# Reading a minibinder's interface with a Pseudomonas sulfurtransferase

The target, a rhodanese-related sulfurtransferase from Pseudomonas: MTRLLAVLMMLSMGFPVMAQQVPETIAGASTINVLQARILYEQGAMFVDVRPLREWSWGHVQGAAHLDIDTRFAHLATADIARDTPLVVYCDNDFSQRSAEAVRKAVSWGYSQVYFFRSGYFAWQLLDFPLDKGESNDSQLYAMSYGFKRLTD

The starting binder, 81 residues long: MELEFEVTDDLIEEMAKAIKESENKDEAMHRLREILKRRWKEQGVDAQFPSLSDDEKAEAVQAFDRLLAYLYEEAKELAAQ

Co-folded model of the target and the binder:
């Protein structure tokens, strides 16, 4: 009780500068913050959302590909796309092990430009960056970015 | 950086209601995030973002996430009676 109150008082605006959380380092990938992710977004990098469908439907990066880590993400292993395609992989926030696992897998499959967007969708949403809602993917960008649909049949 | 946000009893009560009305934790957290984001905007916190440095924006994002986690625990206790 008292310890939780002390911690939560430290979360108020104007609390002392907390030790900057060191970005998790993943071999073969670059860990990026939300502003670096925005720059890559404007350069046309492929954003990969590895969250379950429900979280995707509540909101996702506009134009992102929905590749749930437990199902469709594995299709990147055999996808007919260039392995130097810039991939920005994200989940909800920087407490999610799912996005770290997804990044490691993409690197192991030979993708050479993998960006770990560690702070994820919640940071993107908070800054009012471009987003969509609902279950539909942006089919045009999705089709241009993936070859894996031919493999699922 | 000094971004001010006031946590009020009515905010905790609104979040507790959202928890009671949600089918599971994931839905509850989604609704609480939407509530906190709205209250954040109502108090003018996001209006200061254009003047923030990139580091200050990153700190604000992390502060928001930590504040949400705190408020979830408070609202959950209130919702459980």
């Amino acid at each position: 009780m008292t310890r939780l109150l002390a911690v939560l008082m430290m979360l108020s605006m104007g609390f002392p500068v907390m030790a900057q959380q060191v970005p998790e380092t993943i071999a073969g990938a670059s860990t990026i913050n939300v502003l670096q992710a925005r720059i890559l977004y404007e350069q046309g990098a492929m954003f990969v959302d590895v969250r379950p469908l429900r979280e995707w439907s509540w909101g996702h990066v506009q134009g992102a590909a929905h590749l749930d880590i437990d199902t469709r993400f594995a299709h990147l292993a055999t996808a007919d796309i260039a392995r130097d395609t810039p991939l920005v992989v994200y989940c909800d926030n920087d407490f999610s092990q799912r996005s770290a696992e997804a990044v490691r897998k993409a690197v192991s499959w030979g993708y050479s430009q993998v960006y770990f967007f560690r702070s994820g969708y919640f940071a993107w949403q908070l800054l009012d960056f471009p987003l969509d809602k609902g279950e539909s993917n942006d089919s045009q960008l999705y089709a241009m970015s993936y070859g894996f649909k031919r493999l699922t049949d | 950086m000094e971004l001010e946000f006031e946590v009020t009893d009515d905010l905790i009560e609104e979040m507790a209601k959202a928890i009671k009305e949600s089918e599971n934790k994931d839905e509850a957290m989604h609704r609480l995030r939407e509530i906190l984001k709205r209250r954040w905007k109502e108090q003018g916190v996001d209006a200061q973002f254009p003047s923030l440095s990139d580091d200050e924006k990153a700190e604000a994002v992390q502060a928001f996430d930590r504040l949400l986690a705190y408020l979830y625990e408070e609202a959950k206790e209130l919702a459980a009676q």

The site centers on a helical stretch of the target carrying Phe122, Ala123, Gln125, Leu126 and Leu127, followed by Asp128. The binder meets it mainly with helices 2 and 4, and also reaches the target's Leu35, Arg54 and Trp58.

Every structure and binding effect here is computed, not measured. Each variant changes the current lead, the best binder so far, and is compared with it.

## Helices 2 to 4

Q: Should I expect Asp54→Trp + Ala63→Val to boost binding?

A: No, expect about the same. On helix 4, Trp54 keeps the contact with target Leu35 and adds Phe129, while Val63 reaches target Leu11. The binder shifts and its Lys57 leaves target Leu35, which may offset the gains.

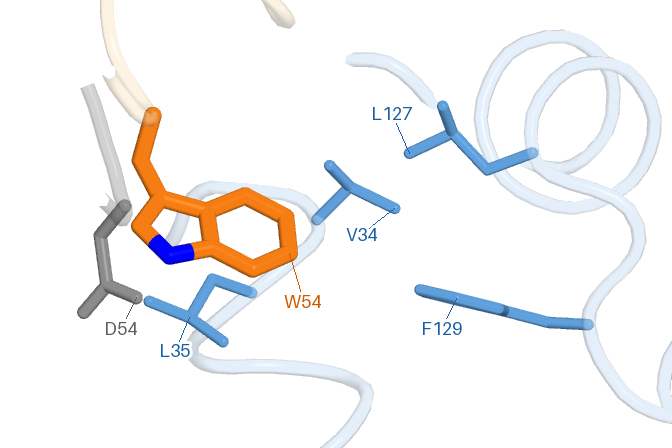
Asp54→Trp, with the old side chain gray, the new one orange, and target Val34, Leu35, Leu127 and Phe129 blue. Only one of the repeated predictions is pictured each time, with dashes for its possible hydrogen bonds; some don't hold up in repeat predictions, and the text doesn't count them.

Q: Does Lys37→His + Phe49→Ile reduce predicted binding?

A: No, modelled binding holds, in a shifted pose. His37 on helix 2 still rests against target Gln125 and Leu126 but gives up the salt bridge to Asp128, which therefore looks dispensable. On helix 3, Ile49 meets target Leu127 as phenylalanine does.

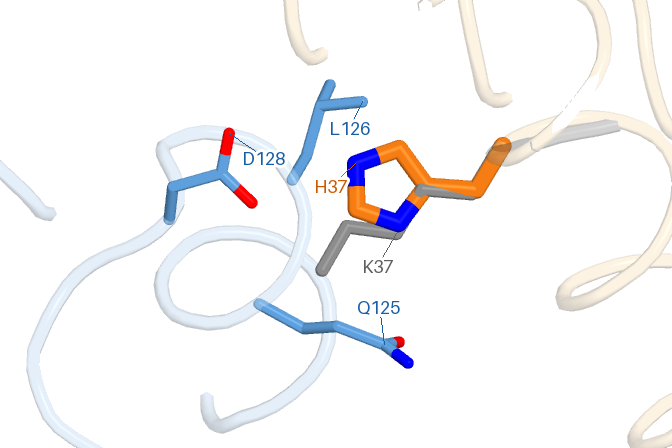
Lys37→His by target Gln125, Leu126 and Asp128, with the old binder overlaid on the new pose.

Q: How would Glu74→Ile change modelled engagement with the target?

A: Predicted engagement stays level. Neither side chain at this helix 4 position makes a lasting target contact.

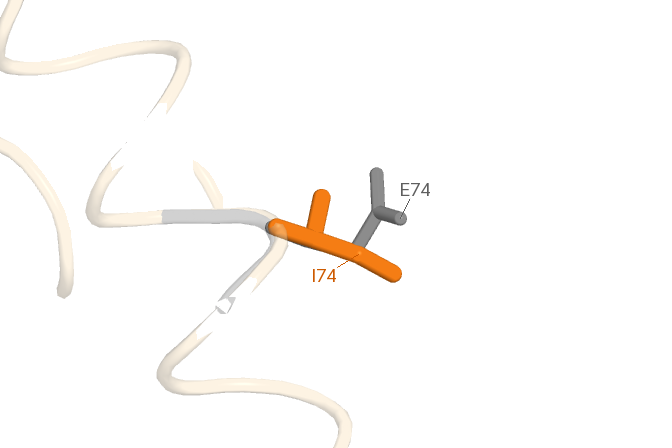
Glu74→Ile in overlay, with no target residue close enough to draw.

Q: Should I expect Arg33→Asn to boost binding?

A: Yes, a boost is predicted, and this variant becomes the current lead. Asn33 on helix 2 keeps arginine's packing against target Phe122 and adds a hydrogen bond to Gln125, suggesting that a short, neutral amide fits better. The binder also repositions: its Glu23 pairs with target Arg54, while its Asp26 presses on target Glu55 and nears the like-charged Asp92.

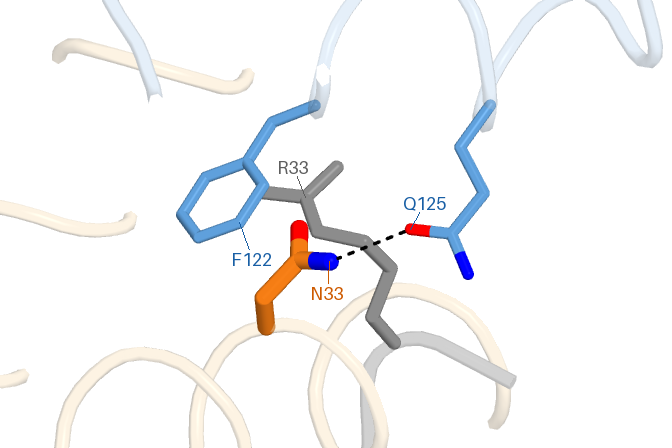
Arg33→Asn beside target Phe122 and Gln125.

Q: Does Val61→Ile reduce predicted binding?

A: Yes, computed binding falls. Both side chains sit against target Ala123 and Leu127 from helix 4. The extra carbon may be awkward in a snug spot: the binder moves, and fares worse despite new helix 2 contacts with target Phe122 and Leu126.

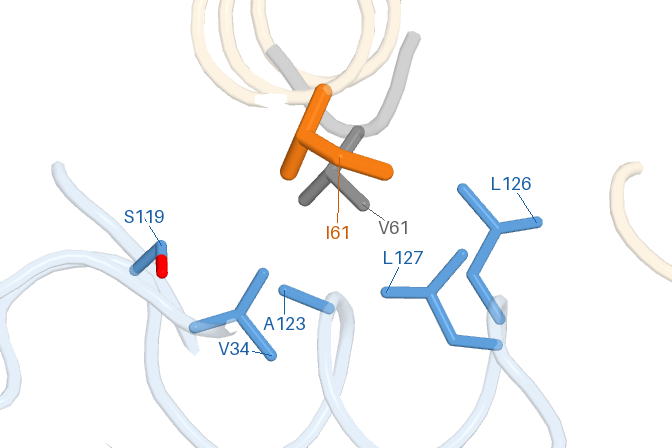
Val61→Ile among target Val34, Ser119, Ala123, Leu126 and Leu127.

## Around the rim

Q: How would Glu4→Arg + Leu67→Tyr change modelled engagement?

A: It sharply weakens predicted engagement. Neither position, on strand 1 and helix 4 respectively, holds a target contact before or after. The pose moves and binder Glu27 loses a salt bridge to target Arg54, but the contacts do not reveal which change is responsible.

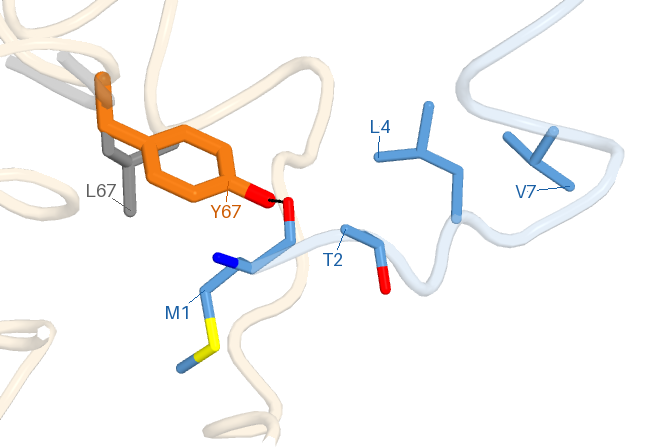
Leu67→Tyr with target Met1, Thr2, Leu4 and Val7.

Q: Should I expect Glu74→Tyr to boost binding?

A: No, expect no real change. Like glutamate and isoleucine here, tyrosine finds no stable partner on the target.

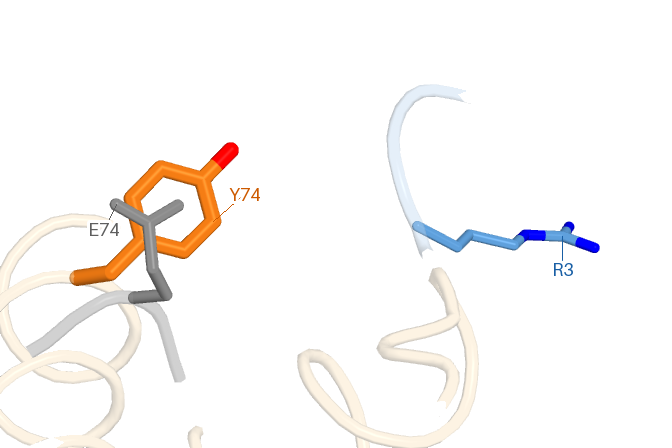
Glu74→Tyr with target Arg3.

Q: Does Val7→Phe reduce predicted binding?

A: No, binding is expected to hold. Val7 on strand 1 only grazes target Arg3 and Leu4. The larger ring settles against that arginine, with no evident benefit.

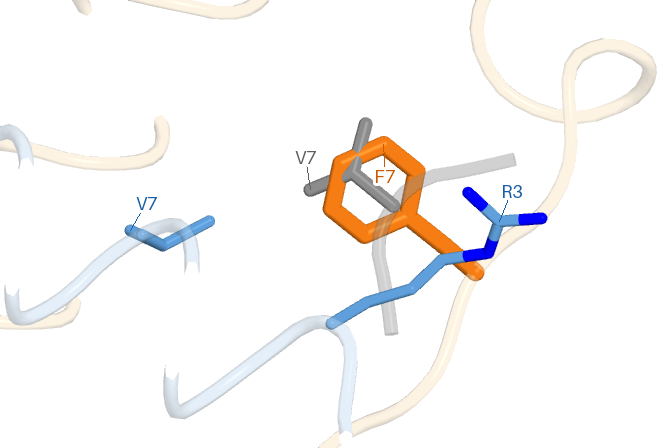
Val7→Phe with the target's Arg3 and Val7.

Q: How would Glu23→His change modelled engagement?

A: It weakens predicted engagement. This loop glutamate forms a salt bridge with target Arg54, which a mostly neutral histidine does not replace. Binder Glu27 loses its bridge to the same arginine, and the lost charge pairing probably outweighs a new contact between binder Tyr70 and target Leu5.

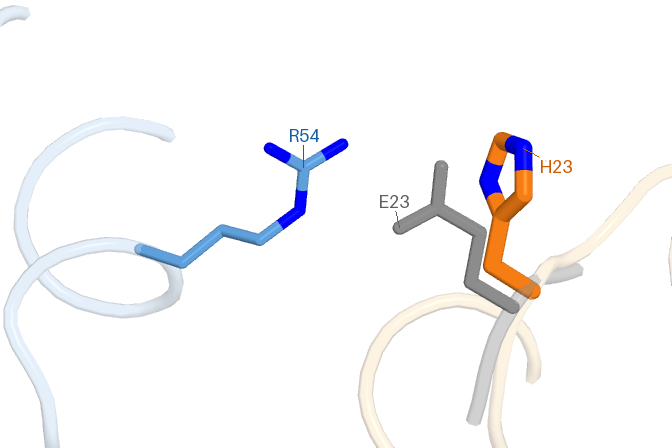
Glu23→His with target Arg54.

## The target's Phe122 helix and its surroundings

Q: Should I expect Asp46→Ile to boost binding?

A: Yes, expect a large boost, and this variant takes over as the current lead. Asp46 on helix 3 has no persistent contact in the outgoing lead, and Ile46 just brushes target Leu126. Meanwhile, binder Lys37 loses its links to the target's Gln125 backbone and Asp128.

These contacts do not explain so large a gain. One possibility is that a nonpolar side chain better suits a spot near a leucine and an acid, since Asp46 lies close to target Asp128 in the starting design.

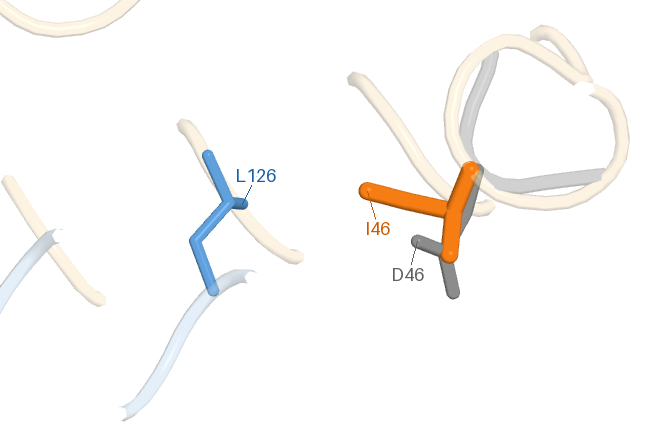
Asp46→Ile with target Leu126.

Q: Does Asn33→Glu reduce predicted binding?

A: Yes, computed binding drops steeply. Asn33 lies against target Phe122 and hydrogen-bonds to Gln125, but with glutamate the binder cannot be placed reliably. A longer, charged side chain plausibly fits poorly, though there are no trustworthy new contacts to confirm it.

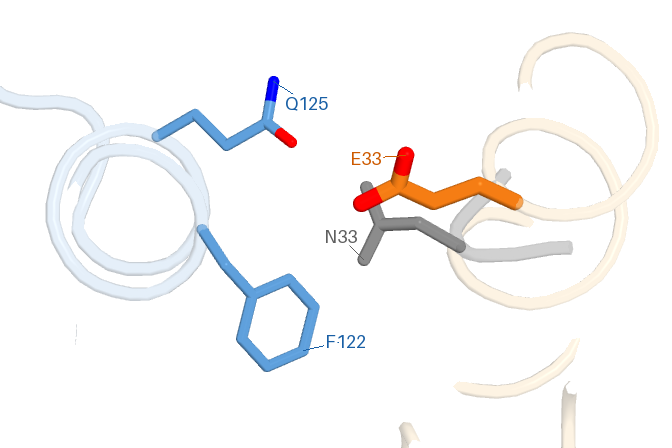
Asn33→Glu with target Phe122 and Gln125.

Q: How would Val7→Ile change modelled engagement?

A: It leaves predicted engagement much the same. Isoleucine leans on target Leu5, where valine only skims Arg3 and Leu5. Again, more packing from this position seems to count for little.

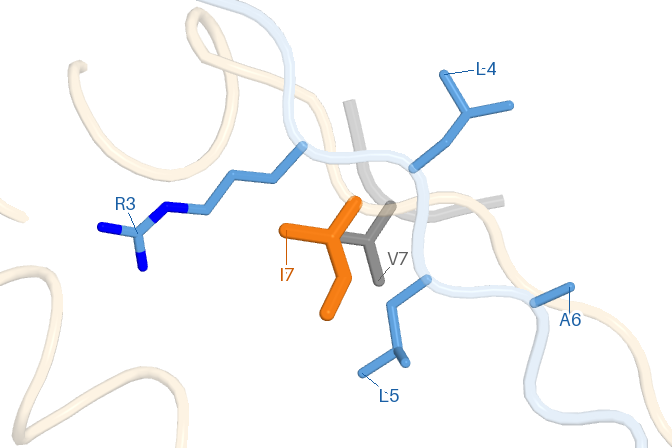
Val7→Ile along target Arg3, Leu4, Leu5 and Ala6.

Q: Should I expect Asn24→Asp + Asp65→Leu to boost binding?

A: Yes, a gain is predicted, and both changes join the current lead. Loop position 24, previously without a regular partner, now forms a salt bridge with target Arg54. On helix 4, position 65 trades likely repulsion from target Asp94 for packing against Ser119 and Phe122.

Elsewhere, binder Glu6, Met29 and Lys37 gain contacts with target Leu4, Phe122 and the Gln125 backbone, respectively. Both changes make chemical sense, but neither can be credited alone.

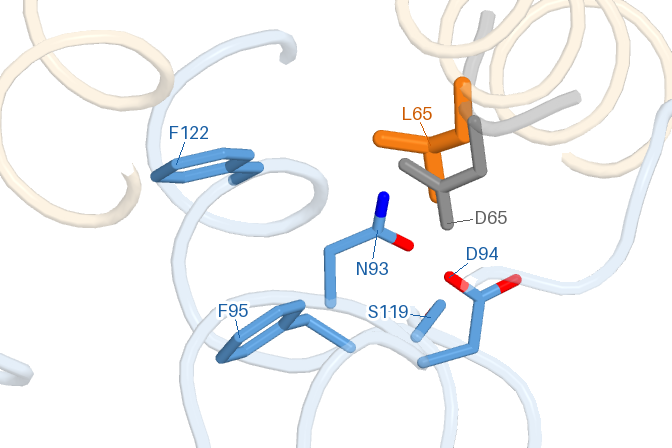
Asp65→Leu among target Asn93, Asp94, Phe95, Ser119 and Phe122.

Q: Does Ala63→Trp + Leu65→Ser reduce predicted binding?

A: Yes, modelled binding declines. Trp63 reaches target Phe15, which alanine does not, while Ser65 abandons target Ser119 and Phe122 for glancing contact with Asn93, Asp94 and Phe95. Losing leucine's nonpolar packing is a plausible cause, although the bulky tryptophan could contribute.

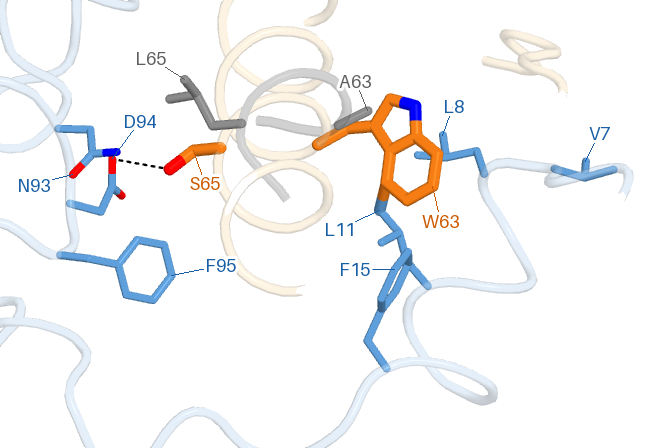
Ala63→Trp + Leu65→Ser with target residues including Leu11, Phe15, Asn93, Asp94 and Phe95.

## Strand 1, helix 2 and their neighbors

Q: How would Val7→Gln + Tyr70→Met change modelled engagement?

A: Predicted engagement is essentially unchanged. Position 7 loses its faint contacts with target Arg3 through Leu5, as does position 70 on helix 4 with target Phe15. As the pose adjusts, binder Glu6 and Val61 release target Leu4 and Leu126, respectively. A new hydrogen bond from binder Lys37 to target Gln125 may compensate.

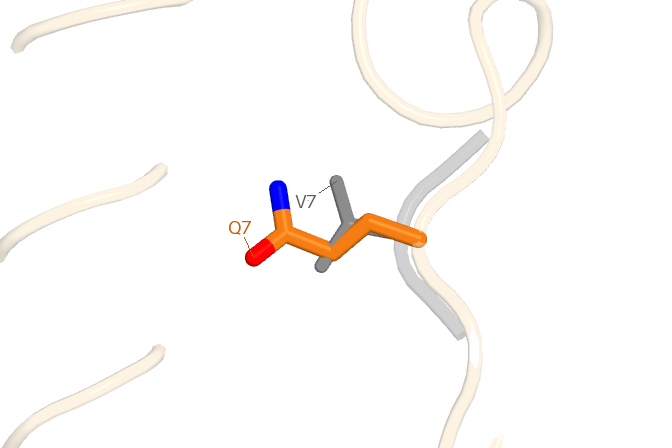
Val7→Gln in overlay, with no target residue near enough to show.

Q: Should I expect Asp26→Trp to boost binding?

A: No, expect similar binding. Asp26 on helix 2 sits near two target acids, Glu55 and Asp92. Tryptophan removes that like charge and lies against target Glu55, Ser96 and Arg98, while binder Glu6 leaves target Leu4. The contacts do not make clear why this brings no gain.

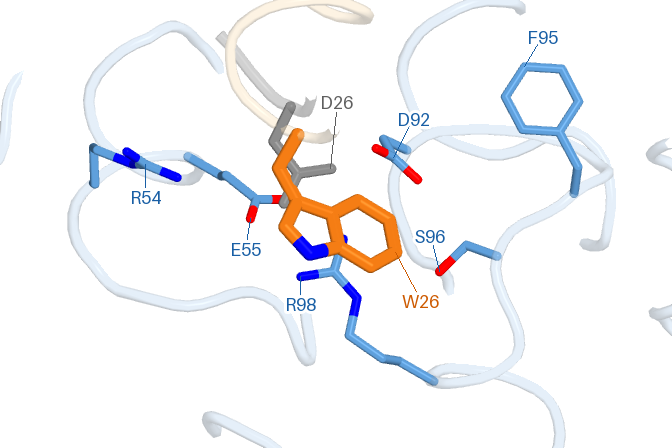
Asp26→Trp with target residues including Glu55, Asp92, Ser96 and Arg98.

Q: Does Lys25→Tyr reduce predicted binding?

A: No, computed binding holds. Lys25 on helix 2 hardly reaches target Met18, and tyrosine makes no consistent contact. Binder Glu6 again parts from target Leu4 at no apparent cost.

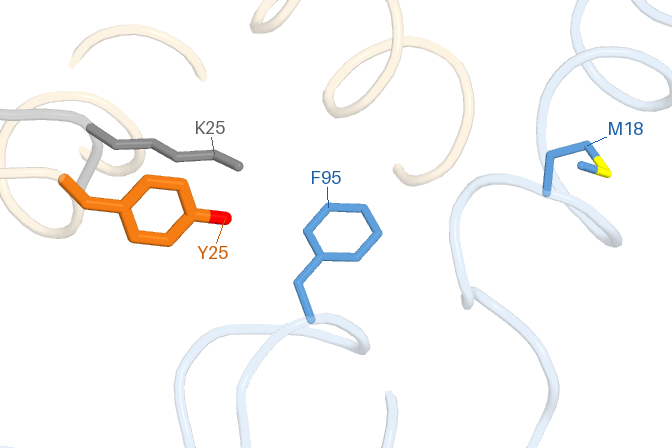
Lys25→Tyr with target Met18 and Phe95.

Q: How would Glu2→Ser + Asn33→Arg change modelled engagement?

A: It greatly weakens predicted engagement. Loop position 2 touches target Leu8 either way. Arg33 stays on target Phe122 and gains a salt bridge with Asp92, but forfeits the hydrogen bond to Gln125. Binder Met29 and Phe49 lose target Phe122 and Leu126, while binder Lys41 and Ala58 pick up the target's Asp128 and Asn33. Arginine is the likelier cause, since Arg33→Asn helps on its own.

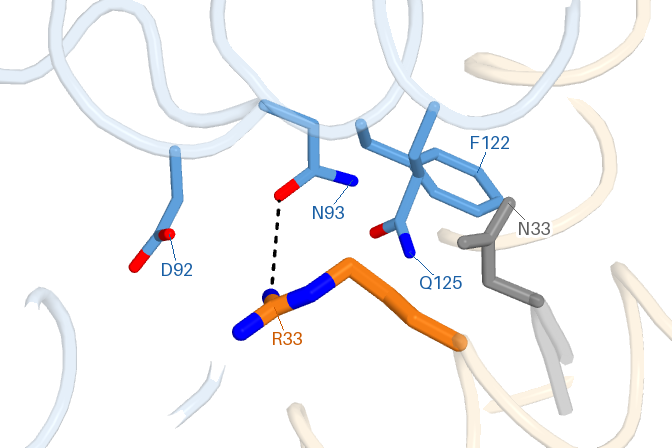
Asn33→Arg among target Asp92, Asn93, Phe122 and Gln125.

## The whole interface

The best design overall carries Asn24→Asp + Arg33→Asn + Asp46→Ile + Asp65→Leu. It is predicted to bind far better than the start, and its interface is modelled with confidence.

Its sequence: MELEFEVTDDLIEEMAKAIKESEDKDEAMHRLNEILKRRWKEQGVIAQFPSLSDDEKAEAVQAFLRLLAYLYEEAKELAAQ

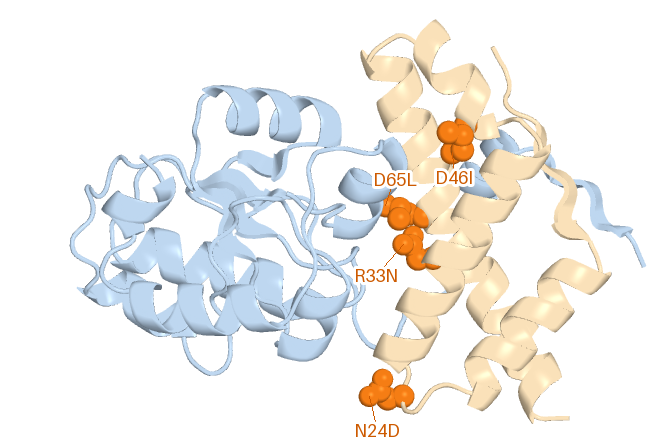
The final complex, with the target pale blue, the binder pale orange, and side chains that differ from the start as orange spheres.

The predictions favor a nonpolar face against the target's Phe122, Ala123, Leu126 and Leu127, supplied by binder Met29, Phe49, Val61, Phe64, Leu65 and Leu68. Fit appears to matter, as valine beats isoleucine at binder position 61. At position 46, isoleucine is strongly preferred to aspartate. Leucine looks suitable at 65, though that evidence comes from paired changes.

For polar contacts, they favor asparagine at binder position 33, hydrogen-bonded to target Gln125, and acids in the binder loop at 23 and 24, near target Arg54.

They argue against long, charged side chains at binder position 33, histidine at 23, and the pairs Glu4→Arg + Leu67→Tyr and Ala63→Trp + Leu65→Ser. The changes tried at binder positions 7, 25, 26 and 74 make little predicted difference, even when they add contacts.